# A nanobody against a CHAD domain, mutation by mutation

The target is a CHAD domain-containing protein from Dulcicalothrix desertica: MTSTTLLRSYLRGMTKLQIEQSLDSNYEVLHSLRKQAKRLRSQMELFTEFYGSNYAEHLTEVKNVQNILGEIYNSDVLEDWLIDVFGKDFTENLPTLTNLLVDKRHQLWQQWVLTRKHHTQSDKRNQMYLAILHQL

The starting binder is a nanobody of 120 residues: DVQLVESGGGLVQPGGSLRLSCAASGDTFISKDNGWYRQAPGKQRELVATIRPLLPPAYADSVKGRFTISRDNAKNTVYLQMNSLRPEDTAVYYCNAITPRRGGLRPDYWGQGTLVTVSS

Folding the sequences together gives this model.
């Protein structure tokens, strides 16, 4: 998959979240976007030494998206495991753990909303296209 | 096989209230997330409310403050309390459930819907 194709998939995934839910009801879209960010990051890292600070700044932004979505994914995997082990009443049986997980999930979602808003500005998207297309 | 069955729809005047229920059949069914969706004639299905174990319930802006989602795990039933109903709330309401991810898959389940009509 070329860098241009990866960038288009990443940017398309960032715009698919048009319905703002306070909580991630678009769960599979976030998981797909996490994988797209990982692929784009890996491709960009191959060329970091060839391009200047503008390219490195965009790489850092993709890393941040991958990290936030990775933590959201890990929280979802833990929730699945808790349901499997403790059943559907785990929140009632494990209230201290539940409160910690709720707090962490809310913090991650707040970070995600801000990060997504930054990445969907038209000037930022055009700058990413120019920075990455020079690799081709 | 799991079936979700909605009930509680009907005709109601503007400003009225209805309570929708969604019962899941099957002793071994384990829900992770539940949701209520609605589809008005000629429109796409839209999310109305969600309930999840680790997060507070979430609502579409158009229903916030008027609708309340709740869940009774003992009865394996999800509810949508609809207050201050408006003509634009007229739709077929569907309940939805998803399960924990297994083997890379997360199947979801849908009921057949219950009609809510808000009209003078």
């Amino acid at each position: 998959m070329t860098s241009t194709t990866l960038l288009r998939s990443y940017l398309r995934g960032m715009t698919k979240l048009q319905i703002e839910q306070s909580l991630d009801s678009n769960y599979e879209v976030l998981h797909s976007l996490r994988k797209q960010a990982k692929r784009l990051r890996s491709q960009m890292e191959l060329f970091t030494e060839f391009y200047g600070s503008n390219y490195a700044e965009h790489l850092t932004e993709v890393k941040n998206v991958q990290n936030i979505l990775g933590e959201i994914y890990n929280s979802d995997v833990l929730e699945d495991w808790l349901i499997d082990v403790f059943g559907k009443d785990f929140t009632e049986n494990l209230p201290t753990l539940t409160n910690l997980l709720v707090d962490k999930r809310h913090q991650l979602w707040q970070q995600w909303v801000l990060t997504r808003k930054h990445h969907t500005q038209s000037d930022k998207r055009n700058q990413m296209y120019l920075a990455i297309l020079h690799q081709l | 096989d799991v079936q979700l069955v909605e009930s509680g729809g009907g005709l109601v005047q503007p400003g009225g209230s209805l309570r929708l229920s969604c019962a899941a059949s099957g002793d071994t069914f384990i829900s992770k997330d539940n949701g209520w969706y609605r589809q008005a004639p000629g429109k796409q299905r839209e999310l109305v409310a969600t309930i999840r174990p680790l997060l507070p319930p979430a609502y579409a802006d158009s229903v916030k403050g008027r609708f309340t989602i709740s869940r009774d795990n003992a009865k394996n039933t999800v509810y949508l309390q609809m207050n201050s109903l408006r003509p634009e709330d007229t739709a077929v309401y569907y309940c939805n459930a998803i399960t924990p991810r297994r083997g890379g898959l997360r199947p979801d389940y849908w009921g057949q819907g219950t009609l809510v009509t808000v009209s003078s």

The site is mostly helical. On the target, Asp76, Glu79 and Asp80 form an acidic stretch, while Ile83, Phe90, Leu101 and Val102 offer nonpolar surface, with Arg105 and Trp109 further along. Tyr27 and the loop residues Leu23 to Ser25 make up another part, and Lys88 sits in a separate loop. Numbering runs sequentially along each chain, with no antibody scheme.

All structures and binding outcomes here are computed predictions, and none has been measured. Each step is made on the template, meaning the best design so far, and compared with it. Mutations are always in the binder.

## CDR2 and the helical face

Step 1 is p.Pro53Asn, at a CDR2 proline that rests against target Glu79 and Phe90. The modelled interface improves, and the variant becomes the template. Asn53 hydrogen-bonds to Glu79, which proline, having no donor, cannot do. Binder Leu54 also reaches target Arg105, and binder Arg52 is no longer close to that like charge. Giving the carboxylate a partner is the likely benefit, though a freer backbone may contribute.

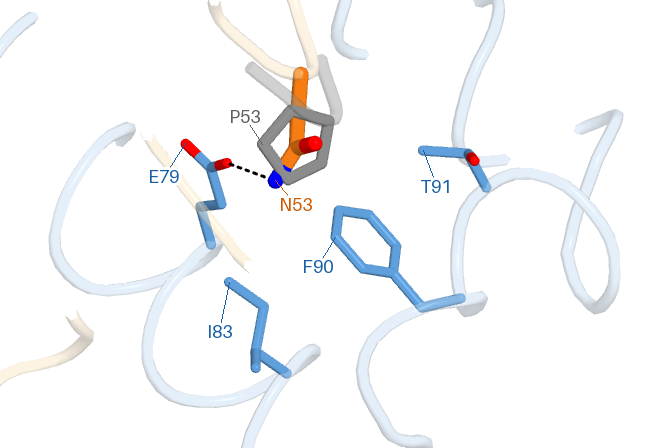
The p.Pro53Asn site with target Glu79, Ile83, Phe90 and Thr91; in the close-ups the old side chain is gray, the new one orange and the target's residues blue. Dashes in these pictures mark polar contacts in a single prediction; the description keeps to bonds found in a majority of the models.

Next door, step 2 tries p.Leu54Ile. The leucine lies against target Glu79, Leu101, Val102 and Arg105. Predicted binding is far weaker, so leucine stays. The variant cannot be placed on the target with confidence, leaving no contacts to read. Since the two residues are isomers, shape is the natural suspect: isoleucine branches close to the backbone and may not suit this loop or its niche.

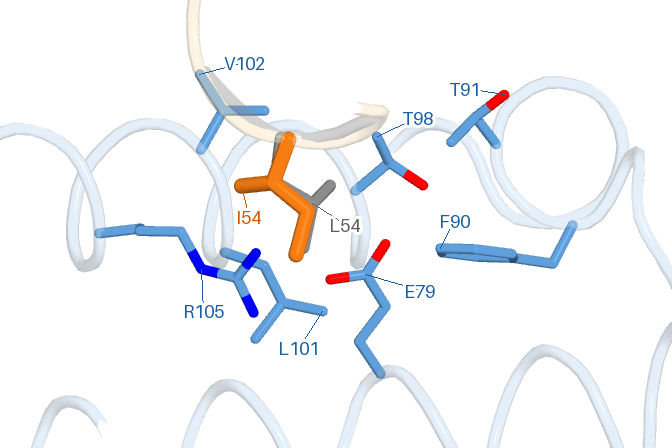
The p.Leu54Ile variant laid onto the template's pose, with target Glu79, Phe90, Leu101, Val102 and Arg105.

In step 3, p.Ala58Asp replaces an alanine touching target Leu23. Predicted affinity is essentially unchanged, and the template stands. The aspartate still touches Leu23; elsewhere, binder Ile30 meets target Ile83 and binder Arg106 loses its salt bridge to target Glu28. Position 58 seems peripheral enough to tolerate a charge.

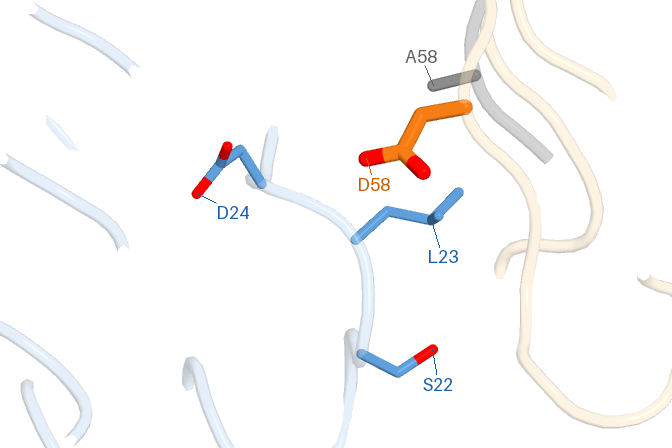
The p.Ala58Asp site beside target Ser22, Leu23 and Asp24.

Step 4 combines p.Asn53Ala, p.Leu55Phe and p.Pro57Ile. Asn53 holds the hydrogen bond to target Glu79, Leu55 contacts target Arg105, His106 and Trp109, and Pro57 has no consistent partner. The predicted effect is strongly negative, and all three are dropped. No reliable pose emerges. Alanine cannot make the bond to Glu79, but the added bulk at 55 or the loss of proline's rigidity could matter as much.

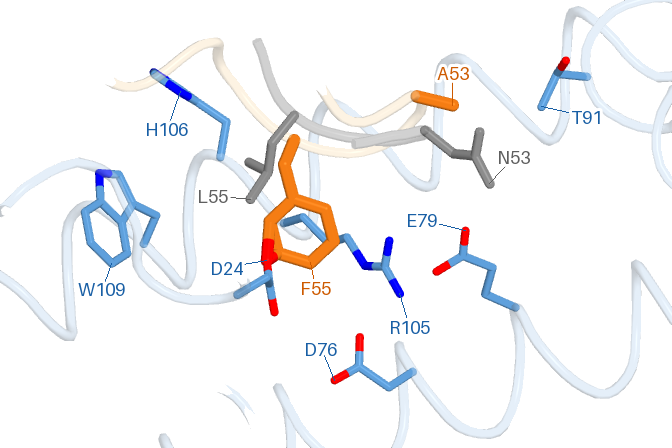
The p.Leu55Phe and p.Asn53Ala sites, with target residues including Glu79, Arg105, His106 and Trp109.

Step 5 changes Leu55 alone, with p.Leu55Asp, again facing target Arg105, His106 and Trp109. This is predicted to stabilize the complex and is carried forward. Asp55 forms a salt bridge with Arg105 and a hydrogen bond with Trp109, while binder Arg52 gains hydrogen bonds to target Tyr27 and the Ser22 backbone. A guanidinium and an indole NH are both good partners for a carboxylate, so aspartate probably uses polar groups that leucine could only lean against.

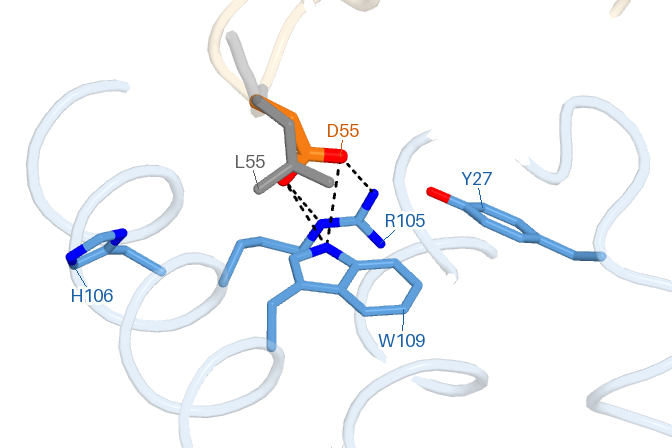
The p.Leu55Asp site with target Tyr27, Arg105, His106 and Trp109.

For step 6, p.Ala58Phe puts a ring in place of the alanine, which now touches target Ser22. The modelled interface is neither better nor worse, and alanine is kept. Phe58 finds no steady partner, consistent with a position at the rim. The hydrogen bond from binder Asp55 to target Trp109 is among the contacts lost, which hints that it is dispensable.

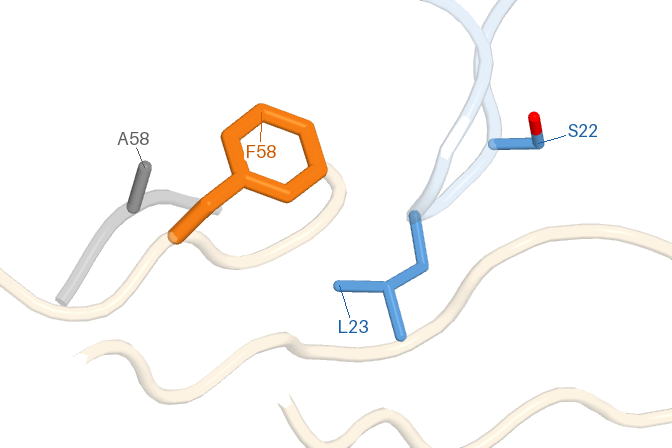
The p.Ala58Phe site near target Ser22 and Leu23.

## CDR1 and CDR3 at the acidic stretch

Step 7, p.Asp33Ser, removes a CDR1 carboxylate that sits close to the like charge of target Glu79. Predicted binding stays about the same, so the mutation is not adopted. Ser33 only grazes target Asp24. Binder Arg52 gains a salt bridge to target Asp76, but binder Lys32 loses its bridges to Asp76 and Glu79. Any relief of repulsion may be offset by this reshuffling.

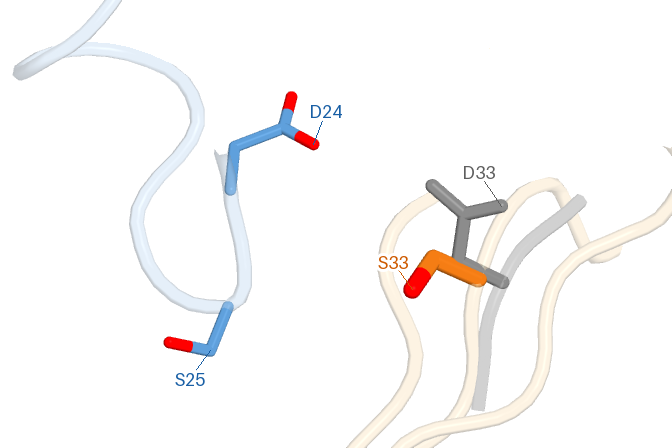
The p.Asp33Ser site with target Asp24 and Ser25.

Step 8 brings p.Leu105Val, p.Arg106Tyr and p.Asp108Glu into CDR3. Of the old residues, only Arg106 engages the target steadily, through salt bridges to Asp76 and Asp80. Predicted affinity is higher, and the triple mutant becomes the template. Tyr106 lies against target Tyr27 and Asp80 and hydrogen-bonds to the latter, while binder Lys32 and Asp33 also close in on Tyr27. Val105 and Glu108 make no lasting contact. An aromatic ring with a polar tip plausibly suits this mixed surface, but the mutations are not tested separately, so the gain belongs to the set.

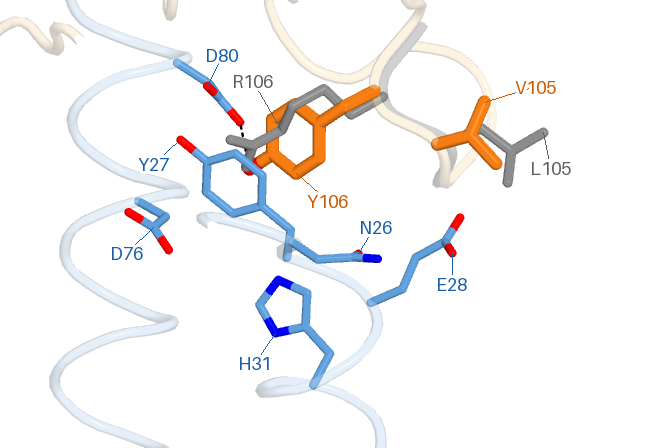
The p.Arg106Tyr and p.Leu105Val sites, with target residues including Tyr27, Glu28, Asp76 and Asp80.

## The tip of CDR2

Step 9 is p.Leu54Lys. In this template the leucine is surrounded by target Glu79, Phe90, Leu101, Val102 and Arg105. The modelled interface deteriorates sharply, and the mutation is discarded. There is no trustworthy pose to inspect. Although Glu79 is near, lysine would presumably bring its charge into largely nonpolar surroundings, with Arg105 close by.

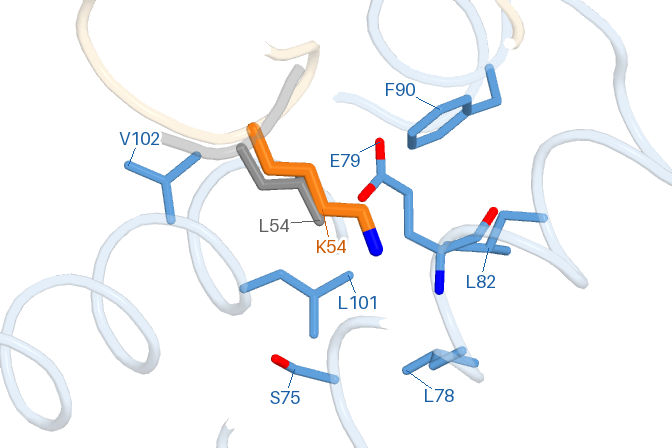
The p.Leu54Lys variant laid onto the template's pose, with target residues including Glu79, Phe90, Leu101 and Val102.

With p.Asp55Gly, step 10 removes the side chain that pairs with target Arg105 and Trp109. Predicted affinity is lower, so aspartate remains. Glycine merely brushes target Val102, and binder Leu54 loses touch with Arg105. A new salt bridge between binder Arg52 and target Asp24 does not make up the difference. This supports a real role for the carboxylate, though glycine may also loosen the loop.

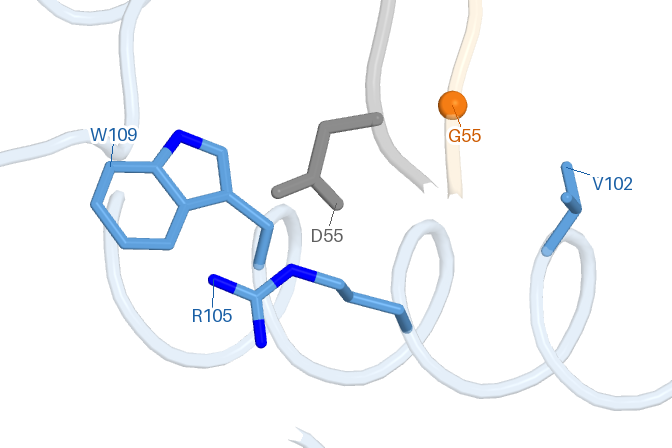
The p.Asp55Gly site with target Val102, Arg105 and Trp109.

## Across the three loops

In step 11, p.Ile30Pro alters a CDR1 residue lying against target Ile83 and Lys88. The predicted effect is neutral, and the template is unchanged. Proline keeps only faint contact with both, suggesting that the isoleucine's packing contributes little.

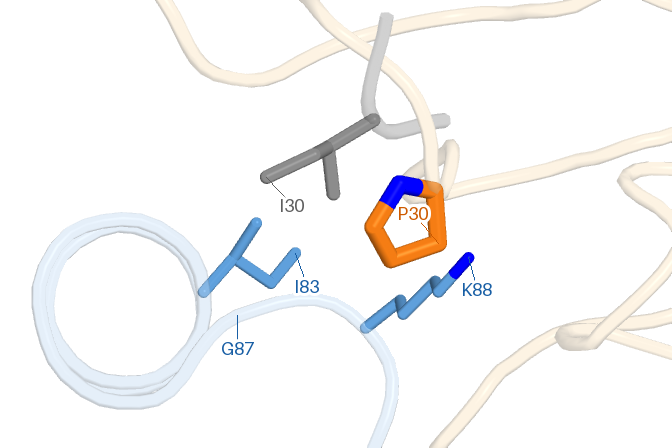
The p.Ile30Pro site with target Ile83, Gly87 and Lys88.

Step 12 joins p.Leu54Tyr, p.Asp55Asn and p.Arg101Leu. Leu54 occupies its niche by target Phe90, Leu101 and Val102, Asp55 pairs with target Arg105 and Trp109, and Arg101 in CDR3 touches target Tyr73. Together the mutations are predicted to destabilize the complex, and none is kept. The nanobody docks differently: Tyr54 hydrogen-bonds to target Asp103 and contacts His106, Asn55 has no stable partner, and the binder's new Leu101 lies against target Glu79, Leu101 and Val102. A leucine thus finds the same nonpolar patch from another loop, but which mutation causes the shift or the loss cannot be told.

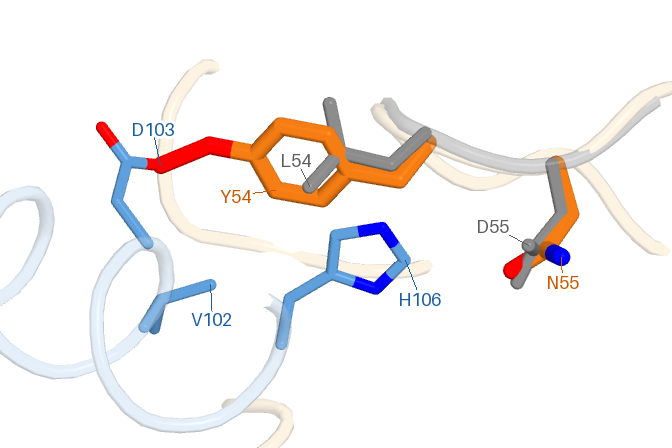
The p.Leu54Tyr and p.Asp55Asn sites, with the old binder laid onto the new pose, near target Val102, Asp103 and His106.

Step 13 makes one mutation in each loop: p.Asp33Ser, p.Ala58Phe and p.Thr99Gly. Asp33 now hydrogen-bonds to target Tyr27 while remaining near Glu79, Ala58 grazes target Leu23, and Thr99 has no steady contact. Predicted binding holds level, and the template stays. Ser33 and Phe58 only skim target Tyr27 and Gln21 respectively, and Gly99 has no partner. Binder Arg101 and Arg102 gain salt bridges to target Glu28 and Asp84, while binder Arg52 trades target Ser25 for Tyr27. These look like exchanges of similar worth.

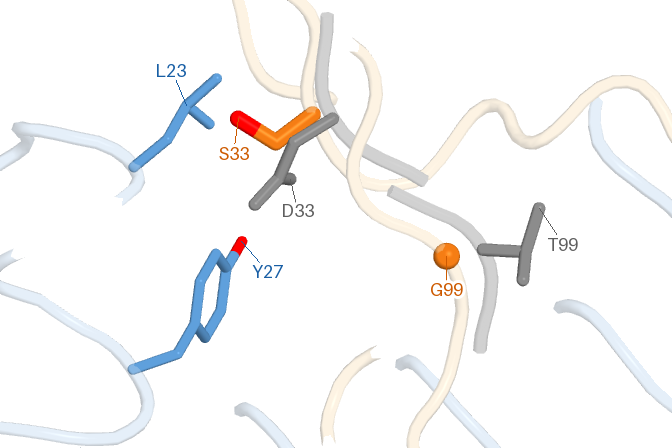
The p.Asp33Ser and p.Thr99Gly sites with target Leu23 and Tyr27.

Step 14 returns to the isoleucine beside target Ile83 and Lys88, with p.Ile30Thr. Predicted affinity hardly moves, and isoleucine is retained. Threonine keeps both contacts and adds target Gly87. As with proline, the result suggests a permissive position.

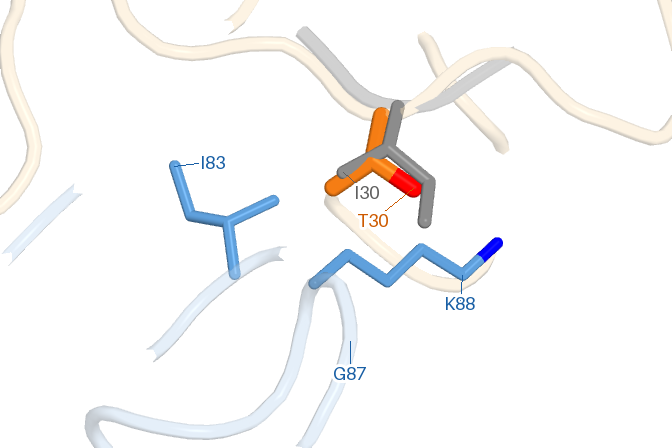
The p.Ile30Thr site with target Ile83, Gly87 and Lys88.

Step 15, p.Tyr59Asp, replaces a CDR2 tyrosine in marginal contact with target Leu23. The modelled interface is about as good as before, so the template does not change. Aspartate is just as marginal, and binder Thr50 and Ala58 pick up contacts with target Ser22. Such indifference to size and charge fits a side chain largely outside the interface.

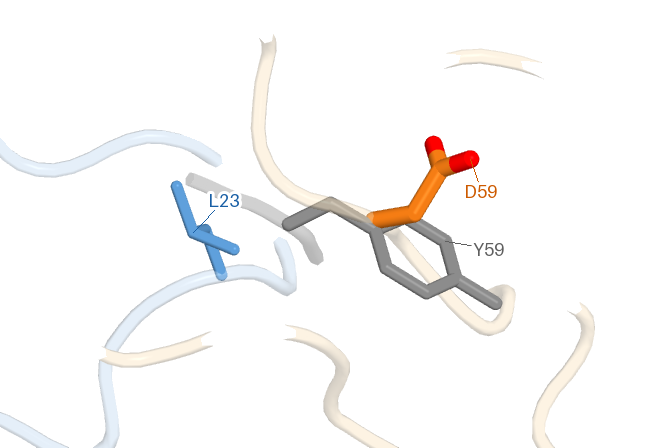
The p.Tyr59Asp site near target Leu23.

In step 16, p.Ile98Val shortens a CDR3 residue that only just reaches target Tyr27. There is no appreciable predicted effect, and the mutation is left behind. Valine makes the same glancing contact, so the missing methyl group probably does little here.

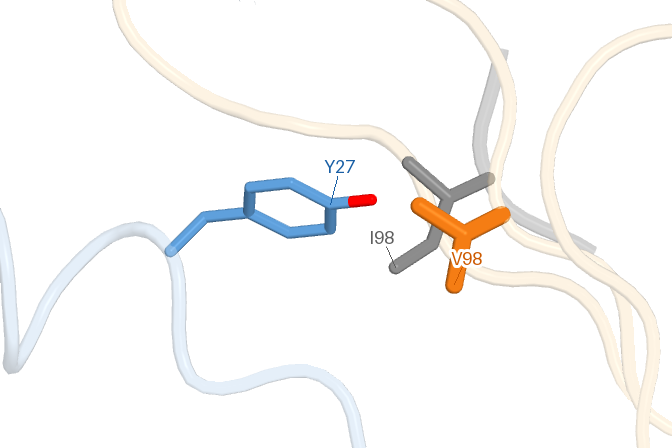
The p.Ile98Val site near target Tyr27.

Step 17 tries p.Leu54Phe, at the leucine nestled among target Glu79, Phe90, Leu101, Val102 and Arg105. Predicted binding is weaker, and leucine stays. The ring keeps all those neighbours and adds target Thr98, while binder Arg52 loses its packing against target Ser25. The contacts alone do not explain the decline. Taken with isoleucine and lysine, it suggests that the niche needs leucine's particular shape as well as its nonpolar character.

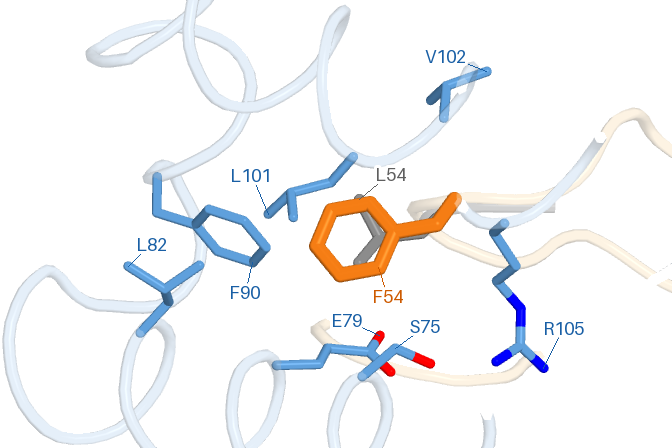
The p.Leu54Phe site, with target residues including Glu79, Phe90, Leu101, Val102 and Arg105.

## The whole interface

The best design overall is the template from step 8: DVQLVESGGGLVQPGGSLRLSCAASGDTFISKDNGWYRQAPGKQRELVATIRNLDPPAYADSVKGRFTISRDNAKNTVYLQMNSLRPEDTAVYYCNAITPRRGGVYPEYWGQGTLVTVSS

It carries p.Pro53Asn, p.Leu55Asp, p.Leu105Val, p.Arg106Tyr and p.Asp108Glu. Its predicted binding is far stronger than that of the starting nanobody, although confidence in the modelled interface is only moderate.

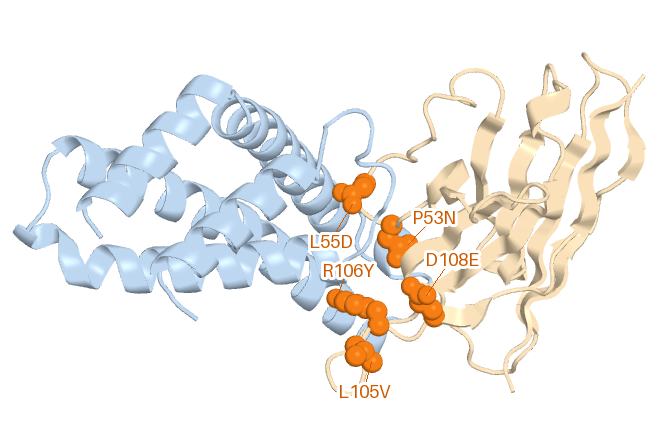
The final complex, with the target pale blue, the binder pale orange and the side chains that differ from the start shown as orange spheres.

The predictions favor an interface built around binder positions 53 to 55: a hydrogen-bond donor such as asparagine at 53 for target Glu79, leucine at 54 for the patch of target Phe90, Leu101 and Val102, and aspartate at 55 for target Arg105 and Trp109. They also favor the CDR3 set that places tyrosine at 106 against target Tyr27 and Asp80. Binder Lys32, which salt-bridges target Glu79 and Asp80, and Pro100, against target Asp80 and Ile83, contribute contacts in the model but are never mutated.

Binder positions 30, 33, 58, 59 and 98 accept the substitutions tried without predicted gain. What the predictions disfavor is a beta-branched, charged or aromatic replacement for Leu54, loss of the carboxylate at 55, and the combined changes tried at the tip of CDR2.